Researcher: The target is a DUF4265 domain-containing protein from an unclassified Roseburia, and the binder is a 66-residue minibinder.

Target sequence: MKQQSKPKKSKKENNHMPGDWLYFAPENVTVRHIFDVLTNANDDTITASYEVEIWENAGVLEVGLSDGATLDIEQTEIPAKDEITAAFAKEHGCECVFLVTIKPEEFDIAKNAMQKIVASLGGLFCGDTEDFTPVL

Starting binder: MSELELLLERAVEFFARKYGLEGRPMEINIEVLEYDPDLLTLRVRIEIEADGRTYREDVEYRRVRQ

This is the structural model for those sequences.
């Protein structure tokens, strides 16, 4: 069965950090809002040279350093039958969810970027795990 | 392959993935509305006909390097 209902290679992290993360966001947050946060010329809290690419309407944003994507953010929807995720989002006042994939070697940079996003737009950033841990 | 052609291919890929159309027969029409390689922006109108349905969106690409 080619159904990918479970994480592939579910025990791929020896250091117990998930490779995939979730950003739960308040109503009406889009990748355009995220792009604007990350590319604000008046607030240069990220000092490393990086590239931000956005595919608006496709709901994809990528942040890359010199040798590839450090952080991928993709807008998605909570499946209608996923009552646990829906309840979690509602509990935290969130209506939008984004899949966040982080290159492990550059986790600190990606975490700092996500913390800037949460500080500016609200919501929470957490592991794509059964209990949504850790919350960062 | 030119940078524009690469971007158009990526735009179609992301759009098709958004609607679950990957691997299906598609008729694809693309109209480049704006392309500025100096400002690193592209705006494109994509229409995909698949499974008896028509999907239309304008897709905007931007890139910023600090």
């Amino acid at each position: 069965m080619k159904q990918q209902s479970k994480p592939k290679k579910s025990k791929k992290e020896n250091n117990h950090m998930p490779g995939d993360w979730l950003y739960f966001a308040p109503e009406n947050v889009t990748v355009r809002h995220i792009f604007d946060v990350l590319t604000n010329a008046n607030d240069d809290t990220i000092t490393a040279s990086y590239e931000v690419e956005i595919w608006e309407n496709a709901g994809v944003l990528e942040v890359g350093l010199s040798d590839g994507a450090t952080l991928d953010i993709e807008q998605t929807e909570i499946p209608a039958k996923d009552e646990i995720t829906a309840a979690f989002a509602k509990e935290h006042g969130c209506e939008c969810v984004f899949l966040v994939t982080i290159k492990p070697e550059e986790f600190d940079i990606a975490k700092n970027a996500m913390q800037k996003i949460v500080a500016s737009l609200g919501g929470l950033f957490c592991g794509d795990t059964e209990d949504f841990t850790p919350v960062l | 392959m030119s940078e524009l052609e690469l971007l158009l291919e990526r735009a179609v890929e992301f759009f098709a993935r958004k609607y679950g159309l990957e691997g299906r027969p598609m008729e694809i029409n693309i109209e480049v509305l704006e392309y500025d390689p100096d400002l690193l922006t592209l705006r494109v109108r994509i229409e995909i006909e698949a499974d008896g349905r028509t999907y239309r969106e304008d897709v905007e690409y931007r890139r910023v390097r600090q």

What does the site look like?

Modeller: It offers an exposed strand flanked by helices, with aromatic Phe35, Tyr50 and Trp55 among several glutamates. The binder's third strand pairs with that strand through backbone hydrogen bonds, while its first helix lies over target Trp55. Every structure and outcome here is a prediction, with nothing measured.

Researcher: How does Phe14→Met + Arg17→His + Val64→Thr fare?

Modeller: It underperforms the start in silico. Originally, helix residues Phe14 and Arg17 meet target Trp55 and Glu74 respectively, and strand residue Val64 rests against target Phe35 and Thr39. The candidate cannot be placed reliably, so no single swap can be blamed.

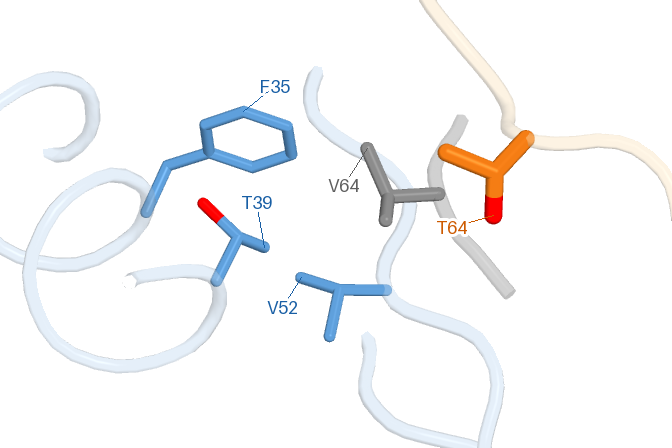
Val64→Thr overlaid on the earlier pose, with the old side chain gray, the new one orange, and target Phe35, Thr39 and Val52 blue. Dashes in these pictures mark polar contacts in a single prediction; the text counts only contacts that most of the models share.

Researcher: What about Glu57→Asp + Glu60→Asp + Arg63→Thr, all in the third strand?

Modeller: That is a predicted loss. In the start, binder Glu57 grazes target Asn57, Glu60 pairs with target Glu56's backbone, and Arg63 forms salt bridges with target Glu51 and Glu53. Removing that positive charge may hurt, but the new pose is too uncertain to tell.

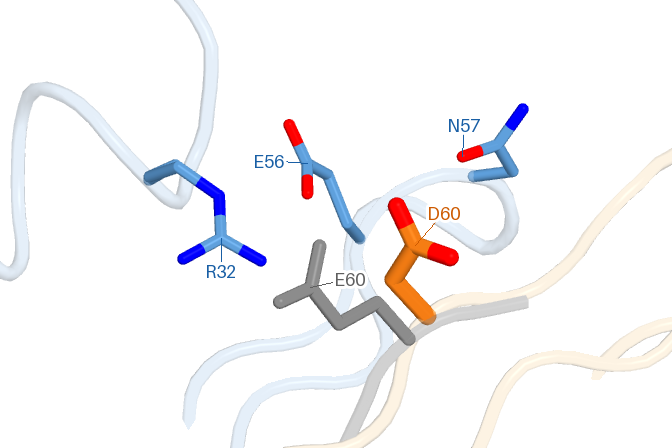
Glu60→Asp beside target Arg32, Glu56 and Asn57.

Researcher: And Arg10→His + Tyr61→Phe + Gln66→Arg?

Modeller: It scores below the start, with no dependable pose. Mostly neutral histidine would poorly replace Arg10's salt bridge to target Glu62, and phenylalanine lacks the hydroxyl for Tyr61's hydrogen bond to target Glu53. Terminal Gln66, against target Tyr50, changes too, so the cause stays open.

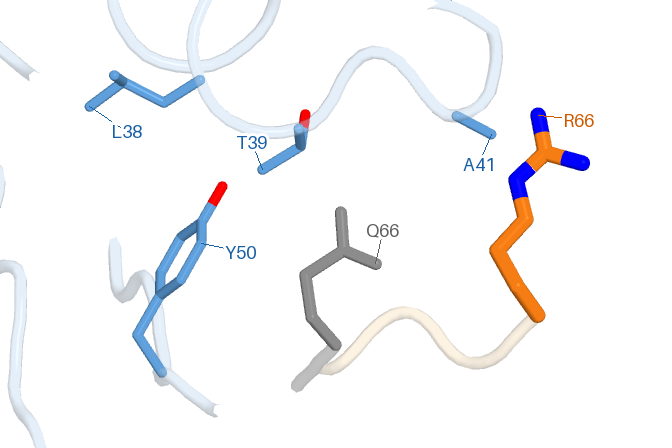
Gln66→Arg overlaid on the earlier pose, near target Leu38, Thr39 and Tyr50.

Researcher: What happens with Phe14→Arg + Arg63→Gln + Arg65→Tyr?

Modeller: The candidate underperforms in silico. It gives up the ring against target Trp55, Ala58 and Val60, along with the strand arginines that pair with target Glu51. Either could matter, though no trustworthy pose emerges.

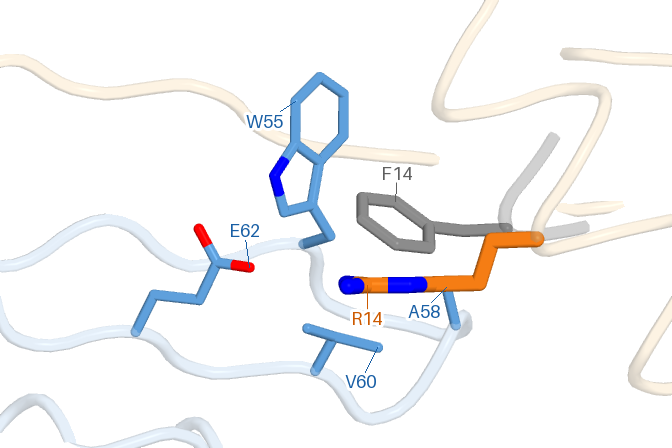
Phe14→Arg overlaid on the earlier pose, near target Trp55, Ala58, Val60 and Glu62.

Researcher: What does Arg17→Asp do alone?

Modeller: It brings a predicted loss. Binder Arg17 forms a salt bridge from the helix to target Glu74, and aspartate would turn attraction into repulsion. That is an inference, since the candidate's placement is unresolved.

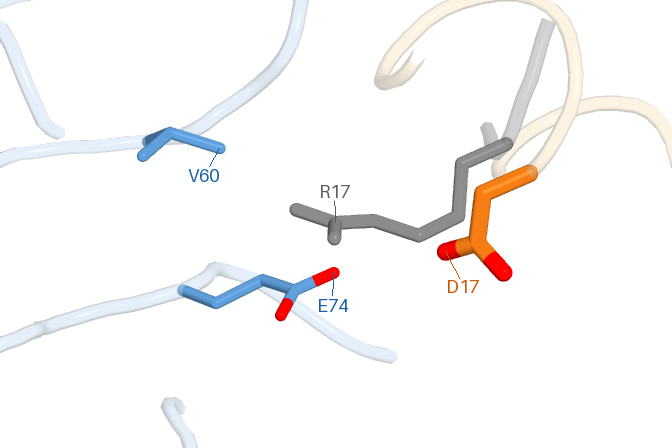
Arg17→Asp overlaid on the earlier pose, near target Val60 and Glu74.

Researcher: How about Gln66→Asn, at the binder's tail?

Modeller: It outperforms the start in silico and becomes the running best. Asparagine keeps the backbone pairing and packing with target Tyr50, and adds hydrogen bonds to the backbones of target Leu38 and Tyr50. The shorter side chain seems to position its amide better.

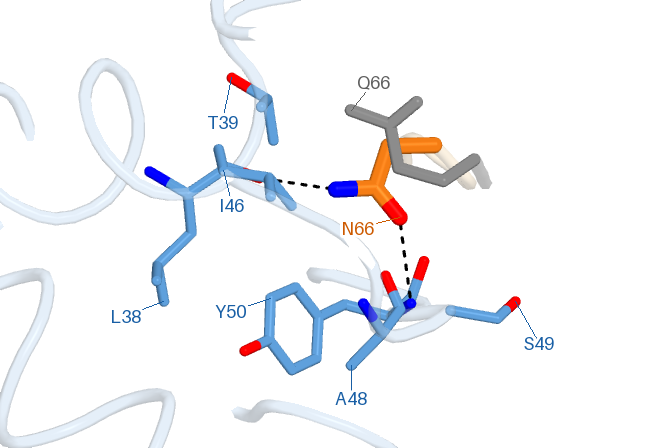
Gln66→Asn among target Leu38, Thr39, Ser49 and Tyr50.

Researcher: And Lys18→Met, in the first helix?

Modeller: That scores below the running best. Lysine donates a hydrogen bond to the backbone of target Asn57, whereas methionine only leans on target Ala58. The nonpolar contact apparently fails to repay the lost bond.

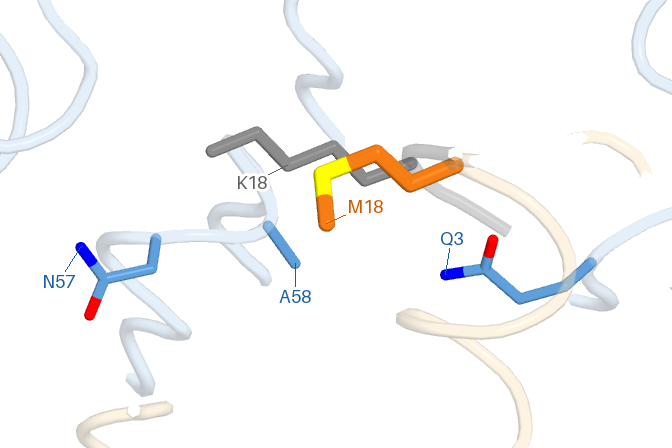
Lys18→Met beside target Asn57 and Ala58.

Researcher: What comes of Phe14→His + Glu60→Gln + Arg62→Gln?

Modeller: A predicted gain, and all three carry forward. His14 still sits against target Trp55 and Val60, and adds a hydrogen bond to that tryptophan. On the strand, Gln60 removes a negative charge beside target Glu56 and gains a backbone hydrogen bond to target Asn57. Gln62 replaces a positive charge beside target Arg32 with a hydrogen bond to it. Relieving repulsion plausibly helps, though no swap is isolated.

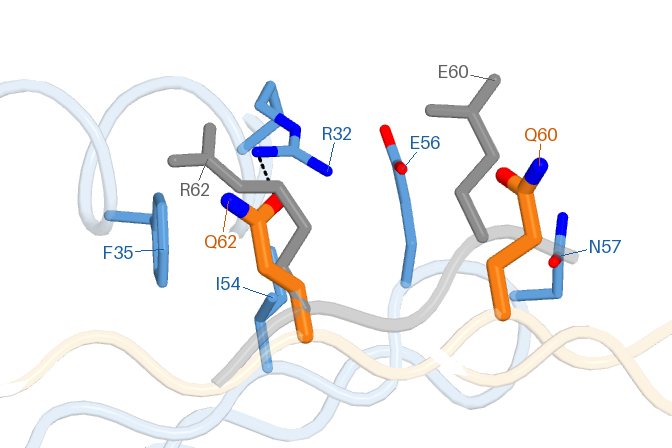
Arg62→Gln and Glu60→Gln with target Arg32, Phe35, Ile54, Glu56 and Asn57.

Researcher: How does Val59→Ile + Gln60→Ser compare?

Modeller: It scores above the running best and replaces it. Ser60 keeps the backbone bonds to target Glu56 and Asn57, while Ile59 brushes target Ala58 as well as Trp55 and Asn57. These small contact changes along the strand do not really explain the result.

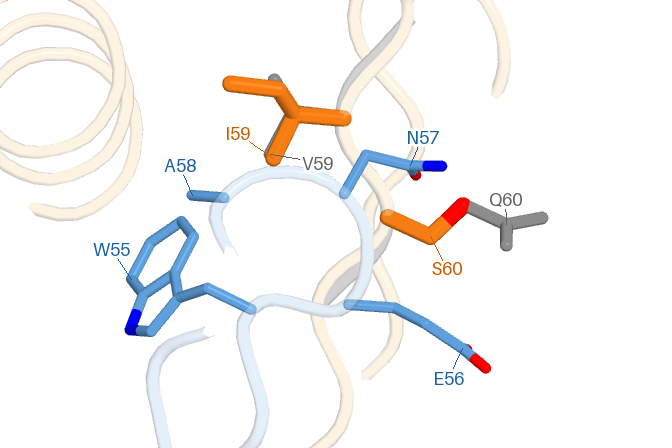
Gln60→Ser and Val59→Ile with target Trp55, Glu56, Asn57 and Ala58.

Researcher: What about Leu7→Tyr + Arg10→His, in the first helix?

Modeller: The pair underperforms in silico. Both original residues cover target Trp55, and Arg10 also bridges to target Glu53 and Glu62. Tyr7 instead hydrogen-bonds to that Glu53, and His10 finds no lasting partner. The binder shifts, and its Ala11 and His14 lose contacts too, suggesting that the helix is poorly seated.

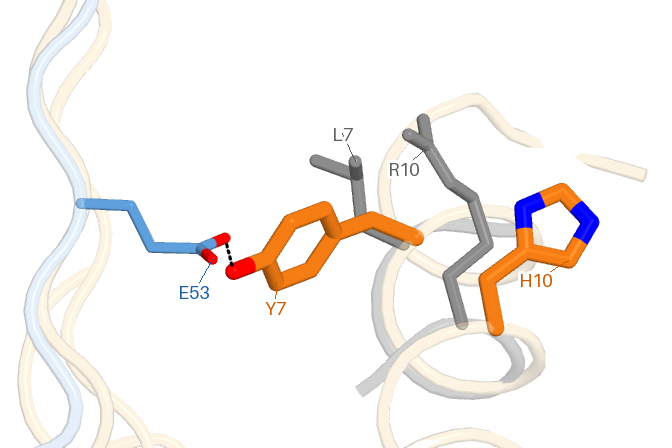
Arg10→His and Leu7→Tyr near target Glu53, with the old binder overlaid on the new pose.

Researcher: And Arg63→Lys + Val64→Ala + Arg65→Gln, along the third strand?

Modeller: The prediction is about level, so the running best stays. The salt bridge from binder position 63 moves from target Glu53 to Glu51, perhaps covering for the one Arg65 gives up. Ala64 still touches target Phe35 and pairs with target Val52's backbone.

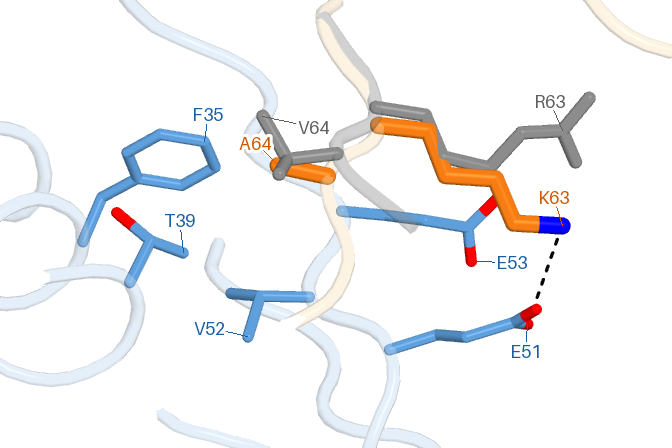
Val64→Ala and Arg63→Lys with target Phe35, Glu51, Val52 and Glu53.

Researcher: What does Ile59→Val + Ser60→Arg + Val64→Trp give?

Modeller: Roughly a tie in silico, and it is not kept. Trp64 reaches beyond target Phe35 to Thr39, Tyr50 and Val52, Arg60 preserves serine's backbone bonds, and Val59 remains peripheral. The broader packing brings no net benefit in this combination.

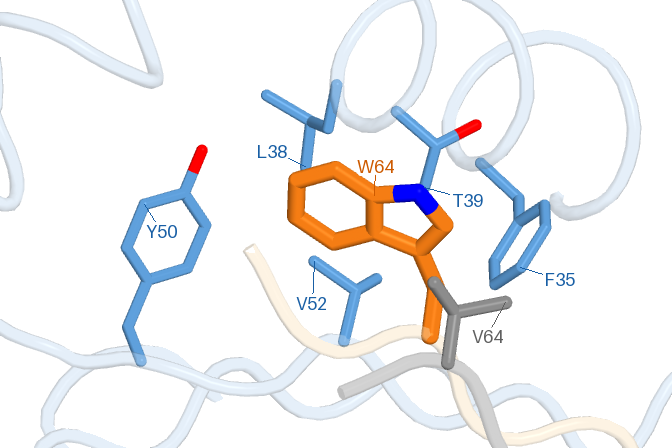
Val64→Trp among target Phe35, Thr39, Tyr50 and Val52.

Researcher: How about His14→Arg + Ser60→Glu + Gln62→Arg?

Modeller: It scores far below the running best. Arg14 trades the hydrogen bond to target Trp55 for salt bridges with target Glu62 and Asp72. Binder Glu60 bridges to target Arg32, but like charges again sit beside target Glu56 and Arg32. The strand also slips, with binder positions 60 and 62 pairing with target Ile54 and Val52 instead of Glu56 and Ile54. The new salt bridges apparently cannot compensate.

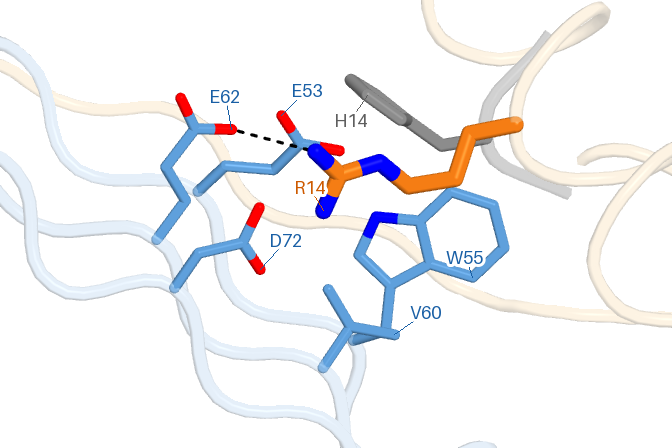
His14→Arg near target Trp55, Val60, Glu62 and Asp72, with the old binder overlaid on the new pose.

Researcher: And Ile59→Val + Gln62→Arg + Asn66→Gln?

Modeller: Restoring these starting residues is a predicted loss. Arg62 keeps its backbone pairing but forfeits the hydrogen bond to target Arg32, which may contribute. Gln66 stays on target Tyr50 and also reaches Thr39 and Asn40, while Val59 no longer brushes target Ala58.

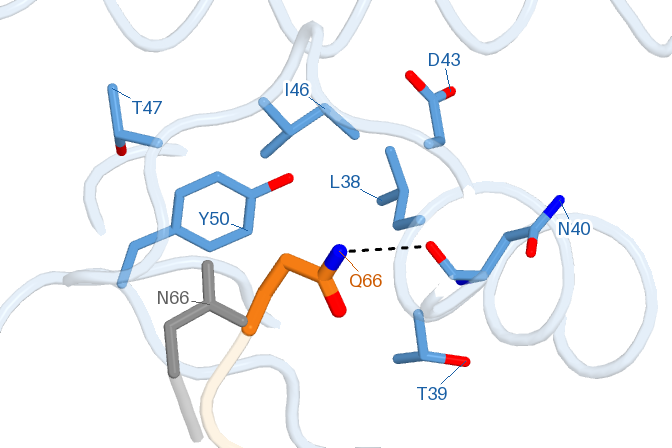
Asn66→Gln near target Leu38, Thr39, Asn40 and Tyr50, with the old binder overlaid on the new pose.

Researcher: What happens with Tyr19→Leu + Gly20→Leu + Arg65→Gln?

Modeller: It scores about even and is not carried forward. Binder positions 19 and 20, where the helix ends, have no stable target contact before or after. Gln65 loses the salt bridge to target Glu51, which seems dispensable here, while binder Asn66 gains a backbone hydrogen bond to target Ser49.

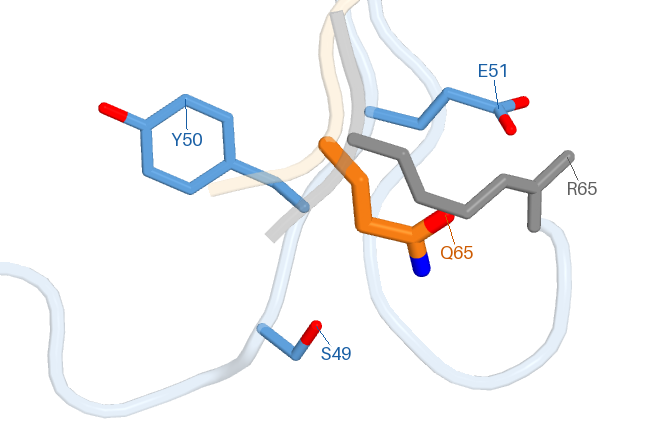
Arg65→Gln beside target Ser49, Tyr50 and Glu51.

Researcher: What about Tyr19→Glu + Leu39→Glu + Leu40→Arg?

Modeller: This candidate outperforms in silico and becomes the running best. None of the old residues engages the target steadily, nor do Glu19 in the helix or Glu39 in a loop. Arg40, on the second strand, only skims target Glu51, and binder Arg63 loses its bridge to target Glu53. The contacts do not explain the gain, though a more polar surface might suit the binder.

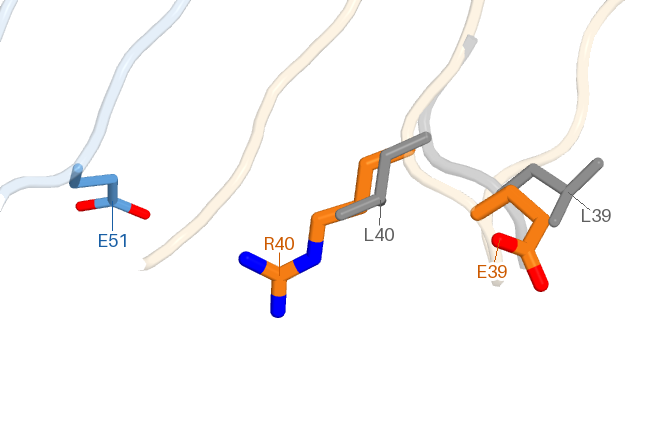
Leu40→Arg and Leu39→Glu with target Glu51.

Researcher: How does Gln62→Met + Arg63→Gly fare?

Modeller: The predicted loss is large. Met62 loses the hydrogen bond to target Arg32 and pairs with target Val52 instead of Ile54, while Gly63 abandons target Glu51 and Glu53. The binder moves, and its Leu7 and His14 lose interactions with target Trp55. Glycine's flexibility may also weaken the strand.

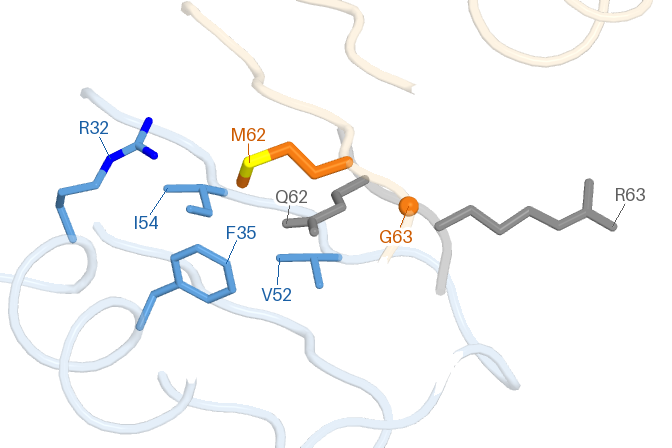
Gln62→Met and Arg63→Gly near target Arg32, Phe35, Val52 and Ile54, with the old binder overlaid on the new pose.

Researcher: And Arg10→Lys alone?

Modeller: The prediction is essentially unchanged, so arginine stays. Lysine still reaches from the helix across target Trp55 and bridges to target Glu62, losing the bridge to Glu53. A long, positive side chain appears sufficient.

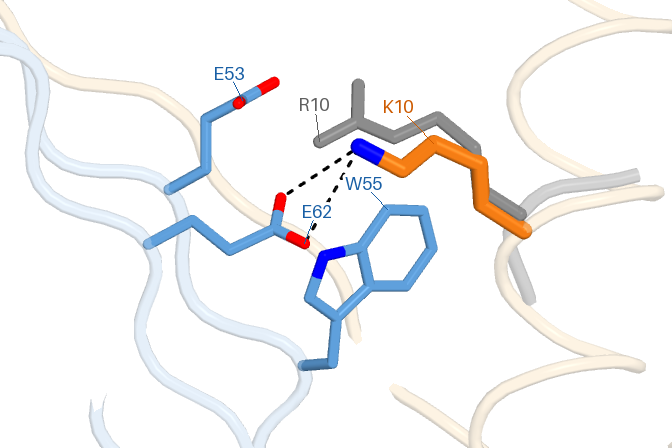
Arg10→Lys beside target Glu53, Trp55 and Glu62.

Researcher: What does Ile59→Phe + Val64→Ile + Arg65→Leu do?

Modeller: It underperforms by a wide margin in silico. Along the strand, Phe59 keeps target Ala58 but loses Asn57, Ile64 keeps target Phe35 but loses Thr39, and Leu65 touches target Glu51 without a salt bridge. Binder Lys18 and Glu57 also lose packing. Since other candidates tolerate changes at positions 64 and 65, the bulky Phe59 is a suspect, but an unproven one.

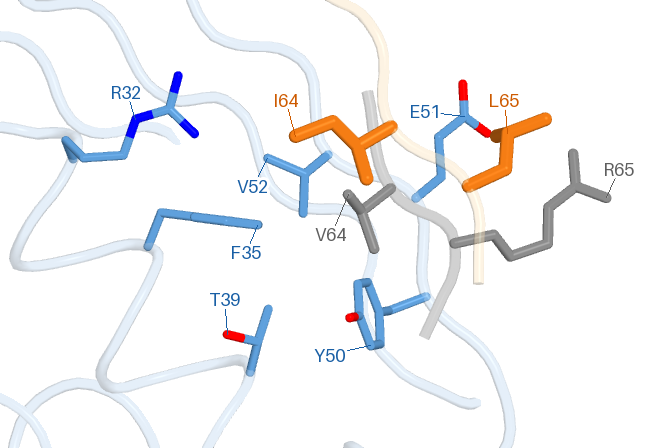
Val64→Ile and Arg65→Leu with target Phe35, Thr39, Glu51 and Val52.

Researcher: Which design is best overall?

Modeller: The one carrying Phe14→His + Tyr19→Glu + Leu39→Glu + Leu40→Arg + Val59→Ile + Glu60→Ser + Arg62→Gln + Gln66→Asn. It scores far above the start, with a confidently predicted interface.

Final binder: MSELELLLERAVEHFARKEGLEGRPMEINIEVLEYDPDERTLRVRIEIEADGRTYREDISYQRVRN

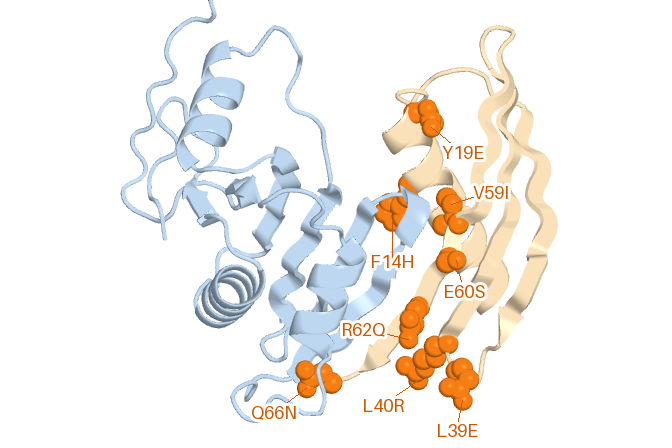
The final complex, with the target pale blue, the binder pale orange, and side chains that differ from the start as orange spheres.

Researcher: So what does this target want from a binder?

Modeller: The predictions favor a strand and tail held in register, with binder positions 60, 62, 64 and 66 pairing with the backbones of target Glu56, Ile54, Val52 and Tyr50. They favor neutral, polar serine at 60, glutamine at 62 to meet target Arg32, and asparagine at 66 to reach target Leu38's backbone. Arginine at 60, and alanine or tryptophan for the valine at 64, are tolerated in combinations. On the strand's other face, binder Tyr61 and a positive residue at 63 meet target Glu53 and Glu51, while the charge at 65 seems optional.

On the helix, they favor binder Leu7, Ala11 and His14 around target Trp55, arginine or lysine at 10 for target Glu62, Arg17 for target Glu74, and Lys18 for target Asn57's backbone. Charged residues at binder positions 19, 39 and 40 are favored as a group, for unclear reasons.

Single swaps argue against aspartate at binder position 17 and methionine at 18. With less certainty, combined swaps argue against like charges facing target Arg32 and Glu56, histidine at binder position 10, glycine at 63 and a bulky ring at 59. Extra contacts alone do not ensure a predicted gain, particularly when the strand slips out of register.